# Nanobody Mutations Against a Predicted Streptomyces Transport Protein

The target is a predicted transport protein from Streptomyces; the sequence shown may be just one domain of it.

Target sequence: MRLRHRSRSSESAEHLKELYADLDELLLSHRDVLKEPQLHYVAYRRIMNVATVRVQPRNRLLVVNLRLDPETVELREGFSRDMRGLGALGIRHGVEVRIGSREDLEQAADLIQRSVEAA

Starting nanobody, with both chains numbered sequentially from their first residue: QVQLAESGGGLVQAGGSLRLSCAASGRTEGLEINGWFRQAPGKERDFVAGILKRSGLTYYADSVKGRFTITRDNYKNTLYLQMDSLKPEDTAVYYCKGLLYHPDTDRDSEVWGQGTLVTVSS

Every structure and every binding outcome described here was computed, not measured.

## Ser55→Lys

The first trial changed Ser55, in the binder's CDR2, to lysine. The serine made only glancing contact with the target's Asp22 and Arg102. In silico, the Ser55→Lys variant's affinity declined sharply relative to the incumbent, here the starting design, which stayed in place. The model could not place the lysine reliably, so there are no new contacts to read. One plausible problem is that a long, positive side chain was brought close to the positive Arg102.

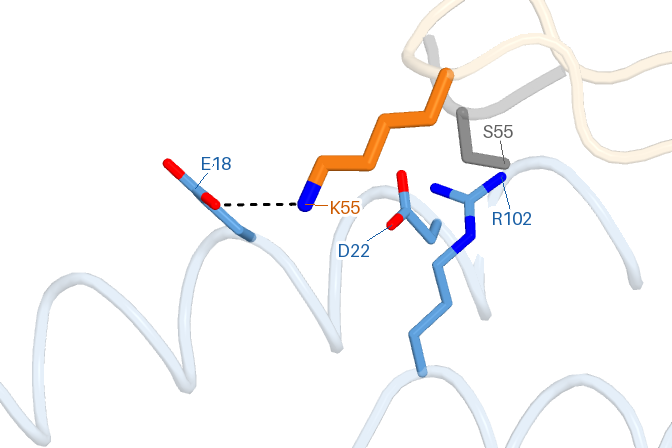
Ser55→Lys near target residues Glu18, Asp22 and Arg102, with the old side chain in gray, the new one in orange and the target's residues in blue. Here and below, any dashes link polar atoms that lie close in one sampled model; a bond that most other predictions lack is treated as absent in the text.

## Leu57→Tyr

Leu57, also in CDR2, packed against the target's Leu105 and Glu106. This trial replaced it with tyrosine. The Leu57→Tyr change was predicted to hurt binding, and the incumbent was kept. Again the new side chain had no dependable placement. Tyrosine's polar hydroxyl may suit this spot poorly, but the contacts cannot confirm that.

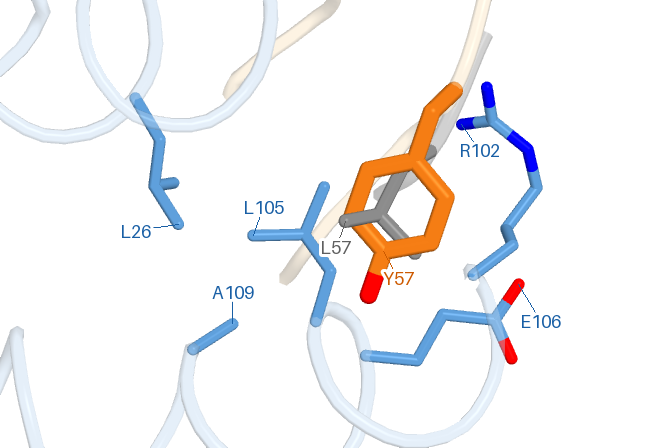
Leu57→Tyr beside target residues Leu26, Arg102, Leu105, Glu106 and Ala109.

## Asp108→Tyr

Asp108 lies in CDR3 and had no steady contact with the target. The mutation put a tyrosine there. The binder with Asp108→Tyr should, by prediction, bind the target more avidly than the incumbent, so it became the new incumbent. Tyr108 now packed against the target's Leu28. The likely gain is an aromatic surface resting on a greasy leucine, where a charged side chain had offered nothing steady.

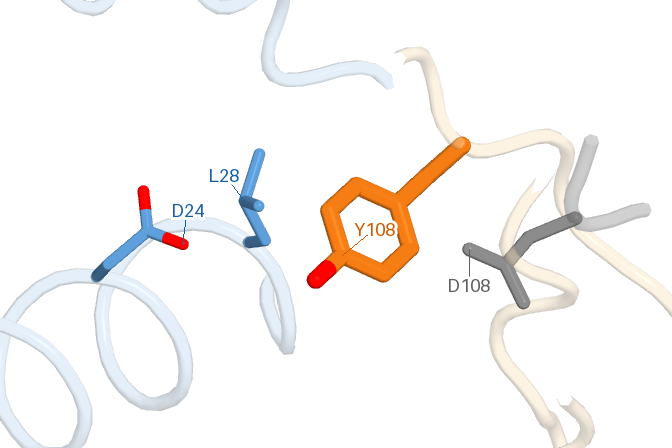
Asp108→Tyr near target residues Asp24 and Leu28.

## Arg107→Tyr

Next door in CDR3, Arg107 also lacked a steady target contact. It too was changed to tyrosine, on the design carrying Tyr108. The modeled complex suggests that Arg107→Tyr, versus the incumbent, loosens binding to the target, so arginine stayed. Tyr107 found no steady contact either, while the binder's Asn34 newly packed on the target's Ser29. These contacts don't explain the decline. Losing a positive charge near a target surface rich in acids is one possibility.

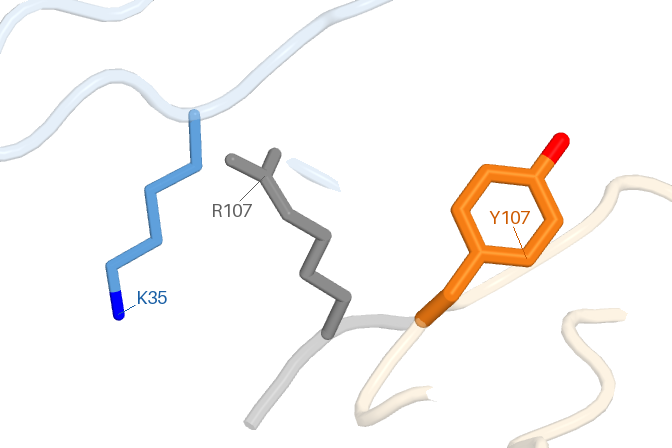
Arg107→Tyr with target residue Lys35.

## Tyr108→Phe

This trial returned to position 108, where the tyrosine packed on the target's Leu28, and swapped in phenylalanine. The two side chains differ only by a hydroxyl. Relative to the incumbent, Tyr108→Phe was predicted to make the interaction with the target weaker, and Tyr108 was retained. Phe108 lost the steady contact with Leu28, though the binder's Arg54 picked up packing on the target's Ala21. The hydroxyl seems to help keep the ring in a useful place, though the contacts don't show how.

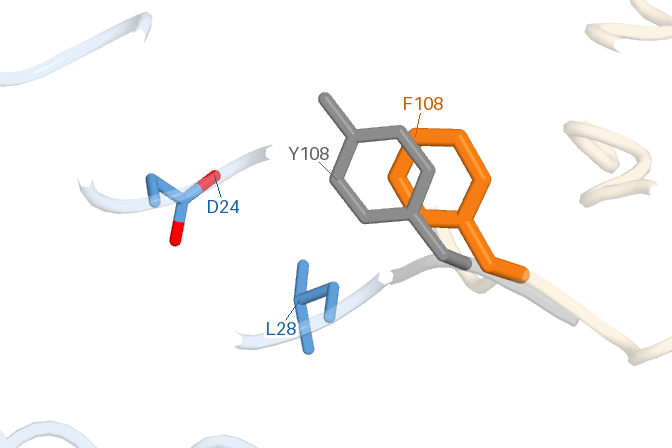
Tyr108→Phe near target residues Asp24 and Leu28.

## Leu52→Phe

Leu52, in CDR2, packed against the target's Asp22, Glu25 and Leu26. The mutation exchanged it for the larger, aromatic phenylalanine. Should Leu52→Phe be adopted, the target is predicted to be held much more weakly, so the incumbent was unchanged. The model gave no trustworthy position for the new ring. Its extra bulk may simply not fit the space that leucine filled.

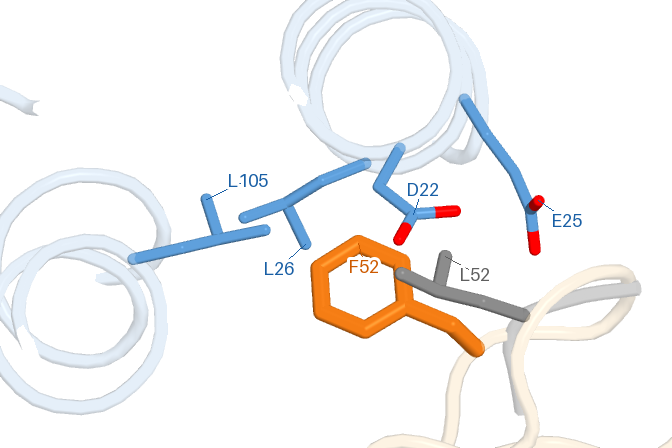
Leu52→Phe among target residues Asp22, Glu25, Leu26 and Leu105.

## Tyr59→Val

Tyr59, another CDR2 residue, did two jobs: it packed on the target's Leu26 and hydrogen-bonded to the target's Ser29. Here it became valine. In silico, the Tyr59→Val variant's affinity declined relative to the incumbent, and tyrosine was kept. Val59 packed on the target's Gln113 instead, and the backbone of the binder's Tyr60 gained a hydrogen bond to that same residue. That evidently did not make up the loss. Valine is smaller and its side chain cannot hydrogen-bond, which probably accounts for much of it.

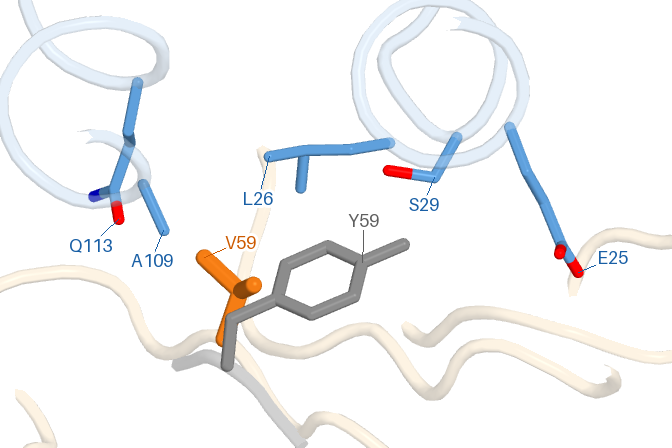
Tyr59→Val near target residues Glu25, Leu26, Ser29, Ala109 and Gln113.

## Leu57→Phe

Position 57 came up again, with Leu57 still packing on the target's Leu105 and Glu106. This time the replacement was phenylalanine. The Leu57→Phe change was predicted to help binding, and it joined Tyr108 in the new incumbent. Phe57 packed on the target's Glu106 and Ala109, and the binder's Asn34 also came to pack on Ser29. A broad, nonpolar ring probably suits this patch, without the hydroxyl that tyrosine would bring.

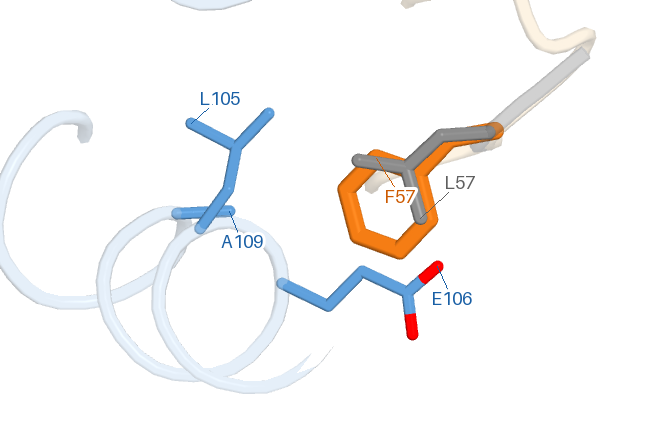
Leu57→Phe against target residues Leu105, Glu106 and Ala109.

## Ser55→Thr

In the updated incumbent, Ser55 packed on the target's Arg102. This mutation made it threonine, which adds one methyl group and keeps the hydroxyl. The binder with Ser55→Thr should, according to the model, bind the target more avidly than the incumbent, so it was carried forward alongside Tyr108 and Phe57. Curiously, Thr55 itself touched Asp22 and Arg102 only lightly. Asn34 let go of Ser29 and Leu52 let go of Asp22, while the binder's Arg54 began packing on the target's Glu18. That last, oppositely charged pairing may help, but the contacts leave the gain largely unexplained.

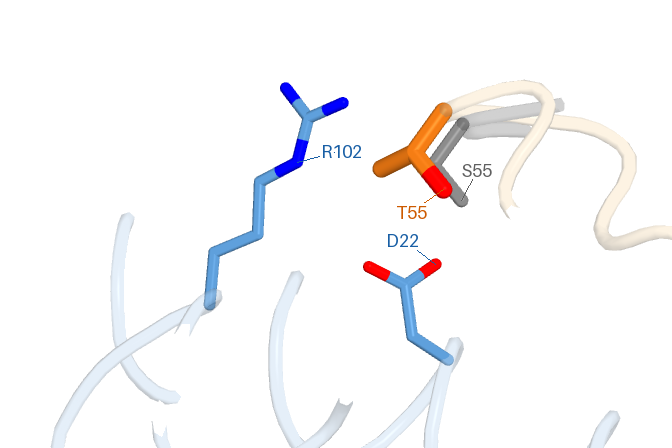
Ser55→Thr beside target residues Asp22 and Arg102.

## Tyr108→Phe, on the updated design

The same swap at position 108 was tried again, now with Phe57 and Thr55 in place. Tyr108 was still packing on the target's Leu28. The modeled complex suggests that Tyr108→Phe, versus the incumbent, greatly loosens binding to the target, so tyrosine remained. Phe108 only grazed Leu28. As before, removing the hydroxyl went with a poorer contact, which suggests that a bare ring is not enough here.

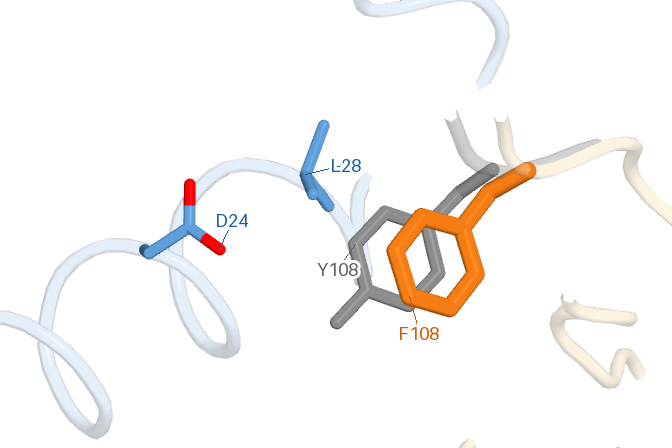
Tyr108→Phe on the updated design, with target residues Asp24 and Leu28.

## Tyr108→Trp

Tryptophan was next at position 108, replacing the tyrosine that packed on the target's Leu28. Relative to the incumbent, Tyr108→Trp was predicted to make the interaction with the target neither stronger nor weaker, and the incumbent kept its tyrosine. Trp108 packed on Leu28 too. Both side chains are aromatic with a polar group, unlike phenylalanine, and that shared character may be why they are interchangeable.

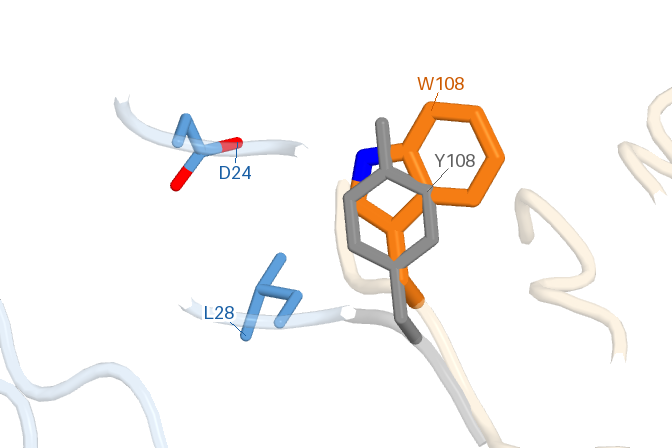
Tyr108→Trp near target residues Asp24 and Leu28.

## Phe57→Ser

Phe57 packed on the target's Glu106 and Ala109. This trial cut it back to a small, polar serine. Should Phe57→Ser be adopted, the target is expected to be held far more weakly, so Phe57 stayed. Ser57 made no steady contact. A close approach between two negative charges, the binder's Glu32 and the target's Glu25, also disappeared, but that relief did not rescue the design. Serine is probably too small and polar to replace the ring.

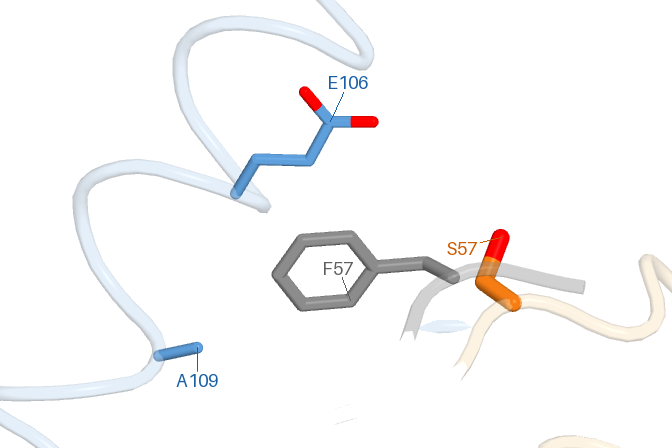
Phe57→Ser with target residues Glu106 and Ala109.

## Phe57→Asp

Again Phe57, with its packing on Glu106 and Ala109, was replaced, now by aspartate. In silico, the Phe57→Asp variant's affinity declined steeply relative to the incumbent, which was left unchanged. Asp57 did form a salt bridge with the target's Arg102, but it also sat near the like-charged Glu106. Elsewhere, Tyr59 lost its hydrogen bond to Ser29 while packing on Ala109, Tyr108 lost Leu28, and Arg54 came close to the like-charged Arg102. One new salt bridge probably could not offset the lost ring and the added repulsion.

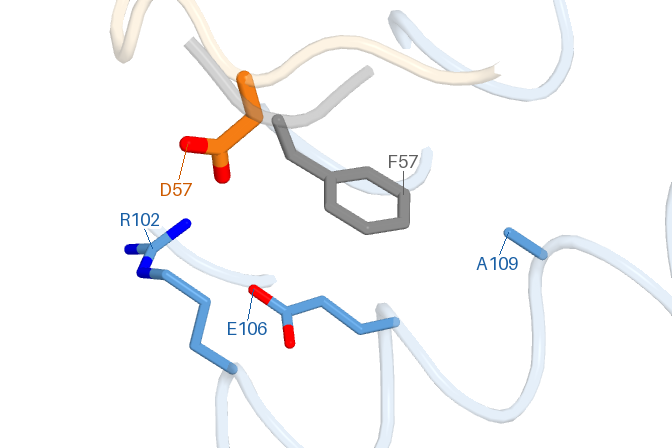
Phe57→Asp among target residues Arg102, Glu106 and Ala109.

## Phe57→Ile

Isoleucine offered a nonpolar but non-aromatic substitute for Phe57 and its contacts with Glu106 and Ala109. The Phe57→Ile change was predicted to hurt binding badly, and phenylalanine was kept. Ile57 packed on the target's Arg102 and Glu106, and the backbone of Thr55 gained a hydrogen bond to Arg102. Contact with Ala109 was gone, however, and the binder's Lys97 no longer packed on Ser29. Greasiness alone seems insufficient here; the ring's shape and breadth likely matter.

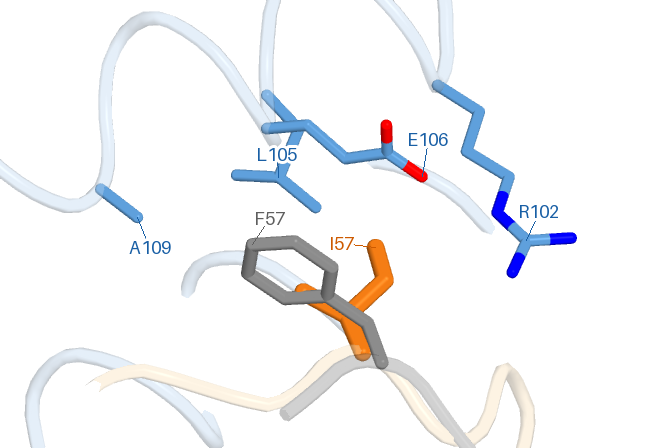
Phe57→Ile near target residues Arg102, Leu105, Glu106 and Ala109.

## Lys97→Tyr

Lys97, in CDR3, used its side chain to hydrogen-bond to the backbone of the target's Leu28, Ser29 and His30, and it packed on Ser29. The mutation made it tyrosine. The binder with Lys97→Tyr should, by prediction, bind the target much less avidly than the incumbent, so lysine stayed. The tyrosine could not be placed with confidence. A bulky ring probably cannot stand in for a slender, charged chain that served several backbone partners.

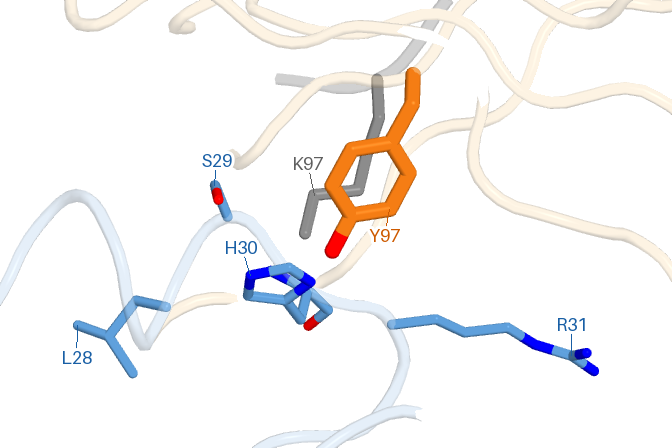
Lys97→Tyr beside target residues Leu28, Ser29, His30 and Arg31.

## Leu52→Gln

Leu52 now packed on the target's Glu25 and Leu26. Glutamine, similar in length but polar, took its place. The modeled complex suggests that Leu52→Gln, versus the incumbent, severely loosens binding to the target, and leucine was retained. Gln52 packed on Asp22 and its side chain hydrogen-bonded to that residue's backbone, but the contacts with Glu25 and Leu26 were lost. The new hydrogen bond probably did not repay the loss of nonpolar packing on Leu26.

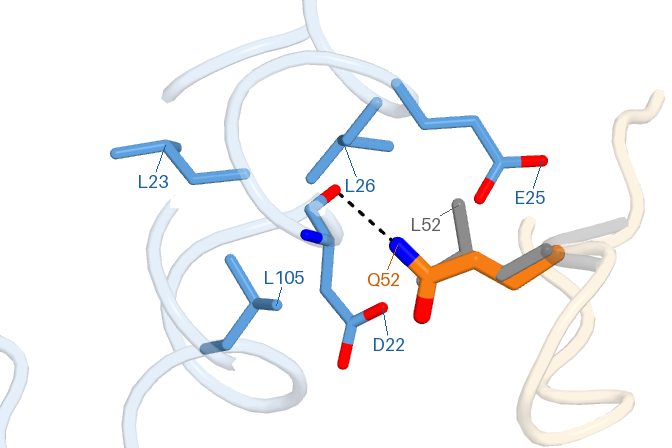
Leu52→Gln among target residues Asp22, Leu23, Glu25, Leu26 and Leu105.

## Arg54→Tyr

Arg54, in CDR2, formed salt bridges with the target's Glu18 and Asp22 and packed on Glu18. This trial changed it to tyrosine. Relative to the incumbent, Arg54→Tyr was predicted to make the interaction with the target weaker, so arginine held its place. Tyr54 packed on Glu18, Ala21 and Asp22, with a backbone hydrogen bond to Asp22. The whole pose shifted: Asn34 and Asp46 gained polar contacts with Glu25 and Arg31, while Phe37 lost its packing on His30 and Arg31. Giving up a positive charge between two acids is the likeliest cost, though the shift blurs the picture.

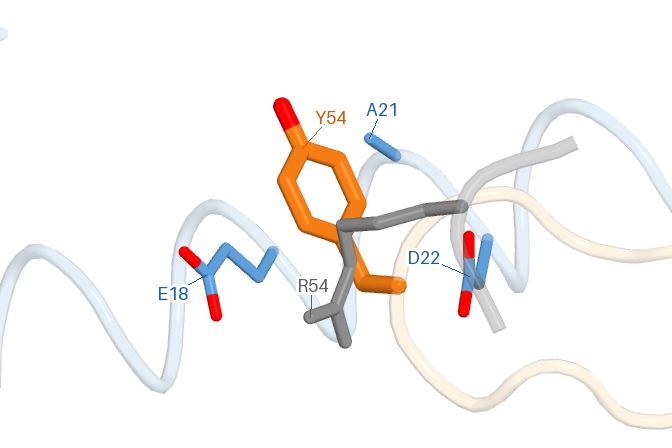
Arg54→Tyr near target residues Glu18, Ala21 and Asp22.

## The final design

The best design carries Asp108→Tyr, Leu57→Phe and Ser55→Thr, and is predicted to bind far more strongly than the starting nanobody.

Final nanobody sequence: QVQLAESGGGLVQAGGSLRLSCAASGRTEGLEINGWFRQAPGKERDFVAGILKRTGFTYYADSVKGRFTITRDNYKNTLYLQMDSLKPEDTAVYYCKGLLYHPDTDRYSEVWGQGTLVTVSS

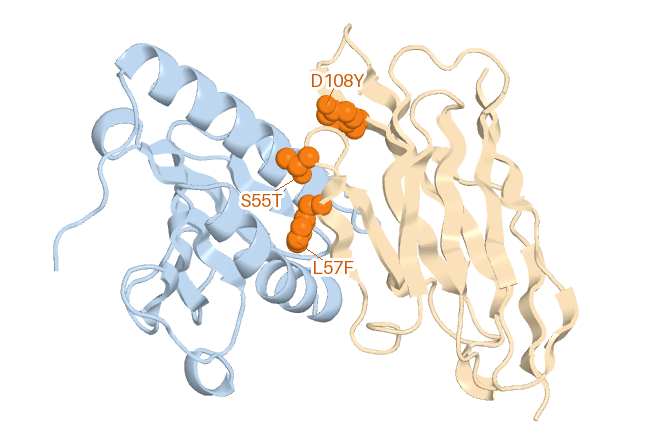
The whole final complex, with the target in pale blue, the binder in pale orange and the side chains that differ from the start as orange spheres.

## What this target wants from a binder

The predictions favor a nonpolar core ringed by well-placed charges. At binder position 57, they favor phenylalanine against Glu106 and Ala109; leucine was workable but weaker, and tyrosine, serine, aspartate and isoleucine all fell short of the incumbents they were tested against. Position 52 favors leucine beside Leu26, neither a bulkier ring nor a polar chain.

Position 108 favors an aromatic side chain with a polar group, tyrosine or tryptophan, against Leu28. Phenylalanine failed there twice. Tyrosine also looks valuable at 59, where it can both pack on Leu26 and hydrogen-bond to Ser29, though only valine was tried instead.

Positive charge is favored at 54, facing Glu18 and Asp22, and at 97, where lysine reaches the backbone of Leu28, Ser29 and His30. Arginine at 107 also seems worth keeping, for reasons the contacts don't reveal. Position 55 favors a small, uncharged threonine over serine, and lysine there is best avoided.

The framework contributes as well: Glu44 pairs with the target's Arg31, Lys65 pairs with Asp110, and Phe37, Phe47 and Trp112 pack around His30, Arg31 and Gln113. None of these was mutated, so their importance is inferred from the modeled contacts alone. The broader caution is that a new salt bridge or hydrogen bond was not predicted to compensate for losing a well-packed nonpolar side chain at position 52 or 57.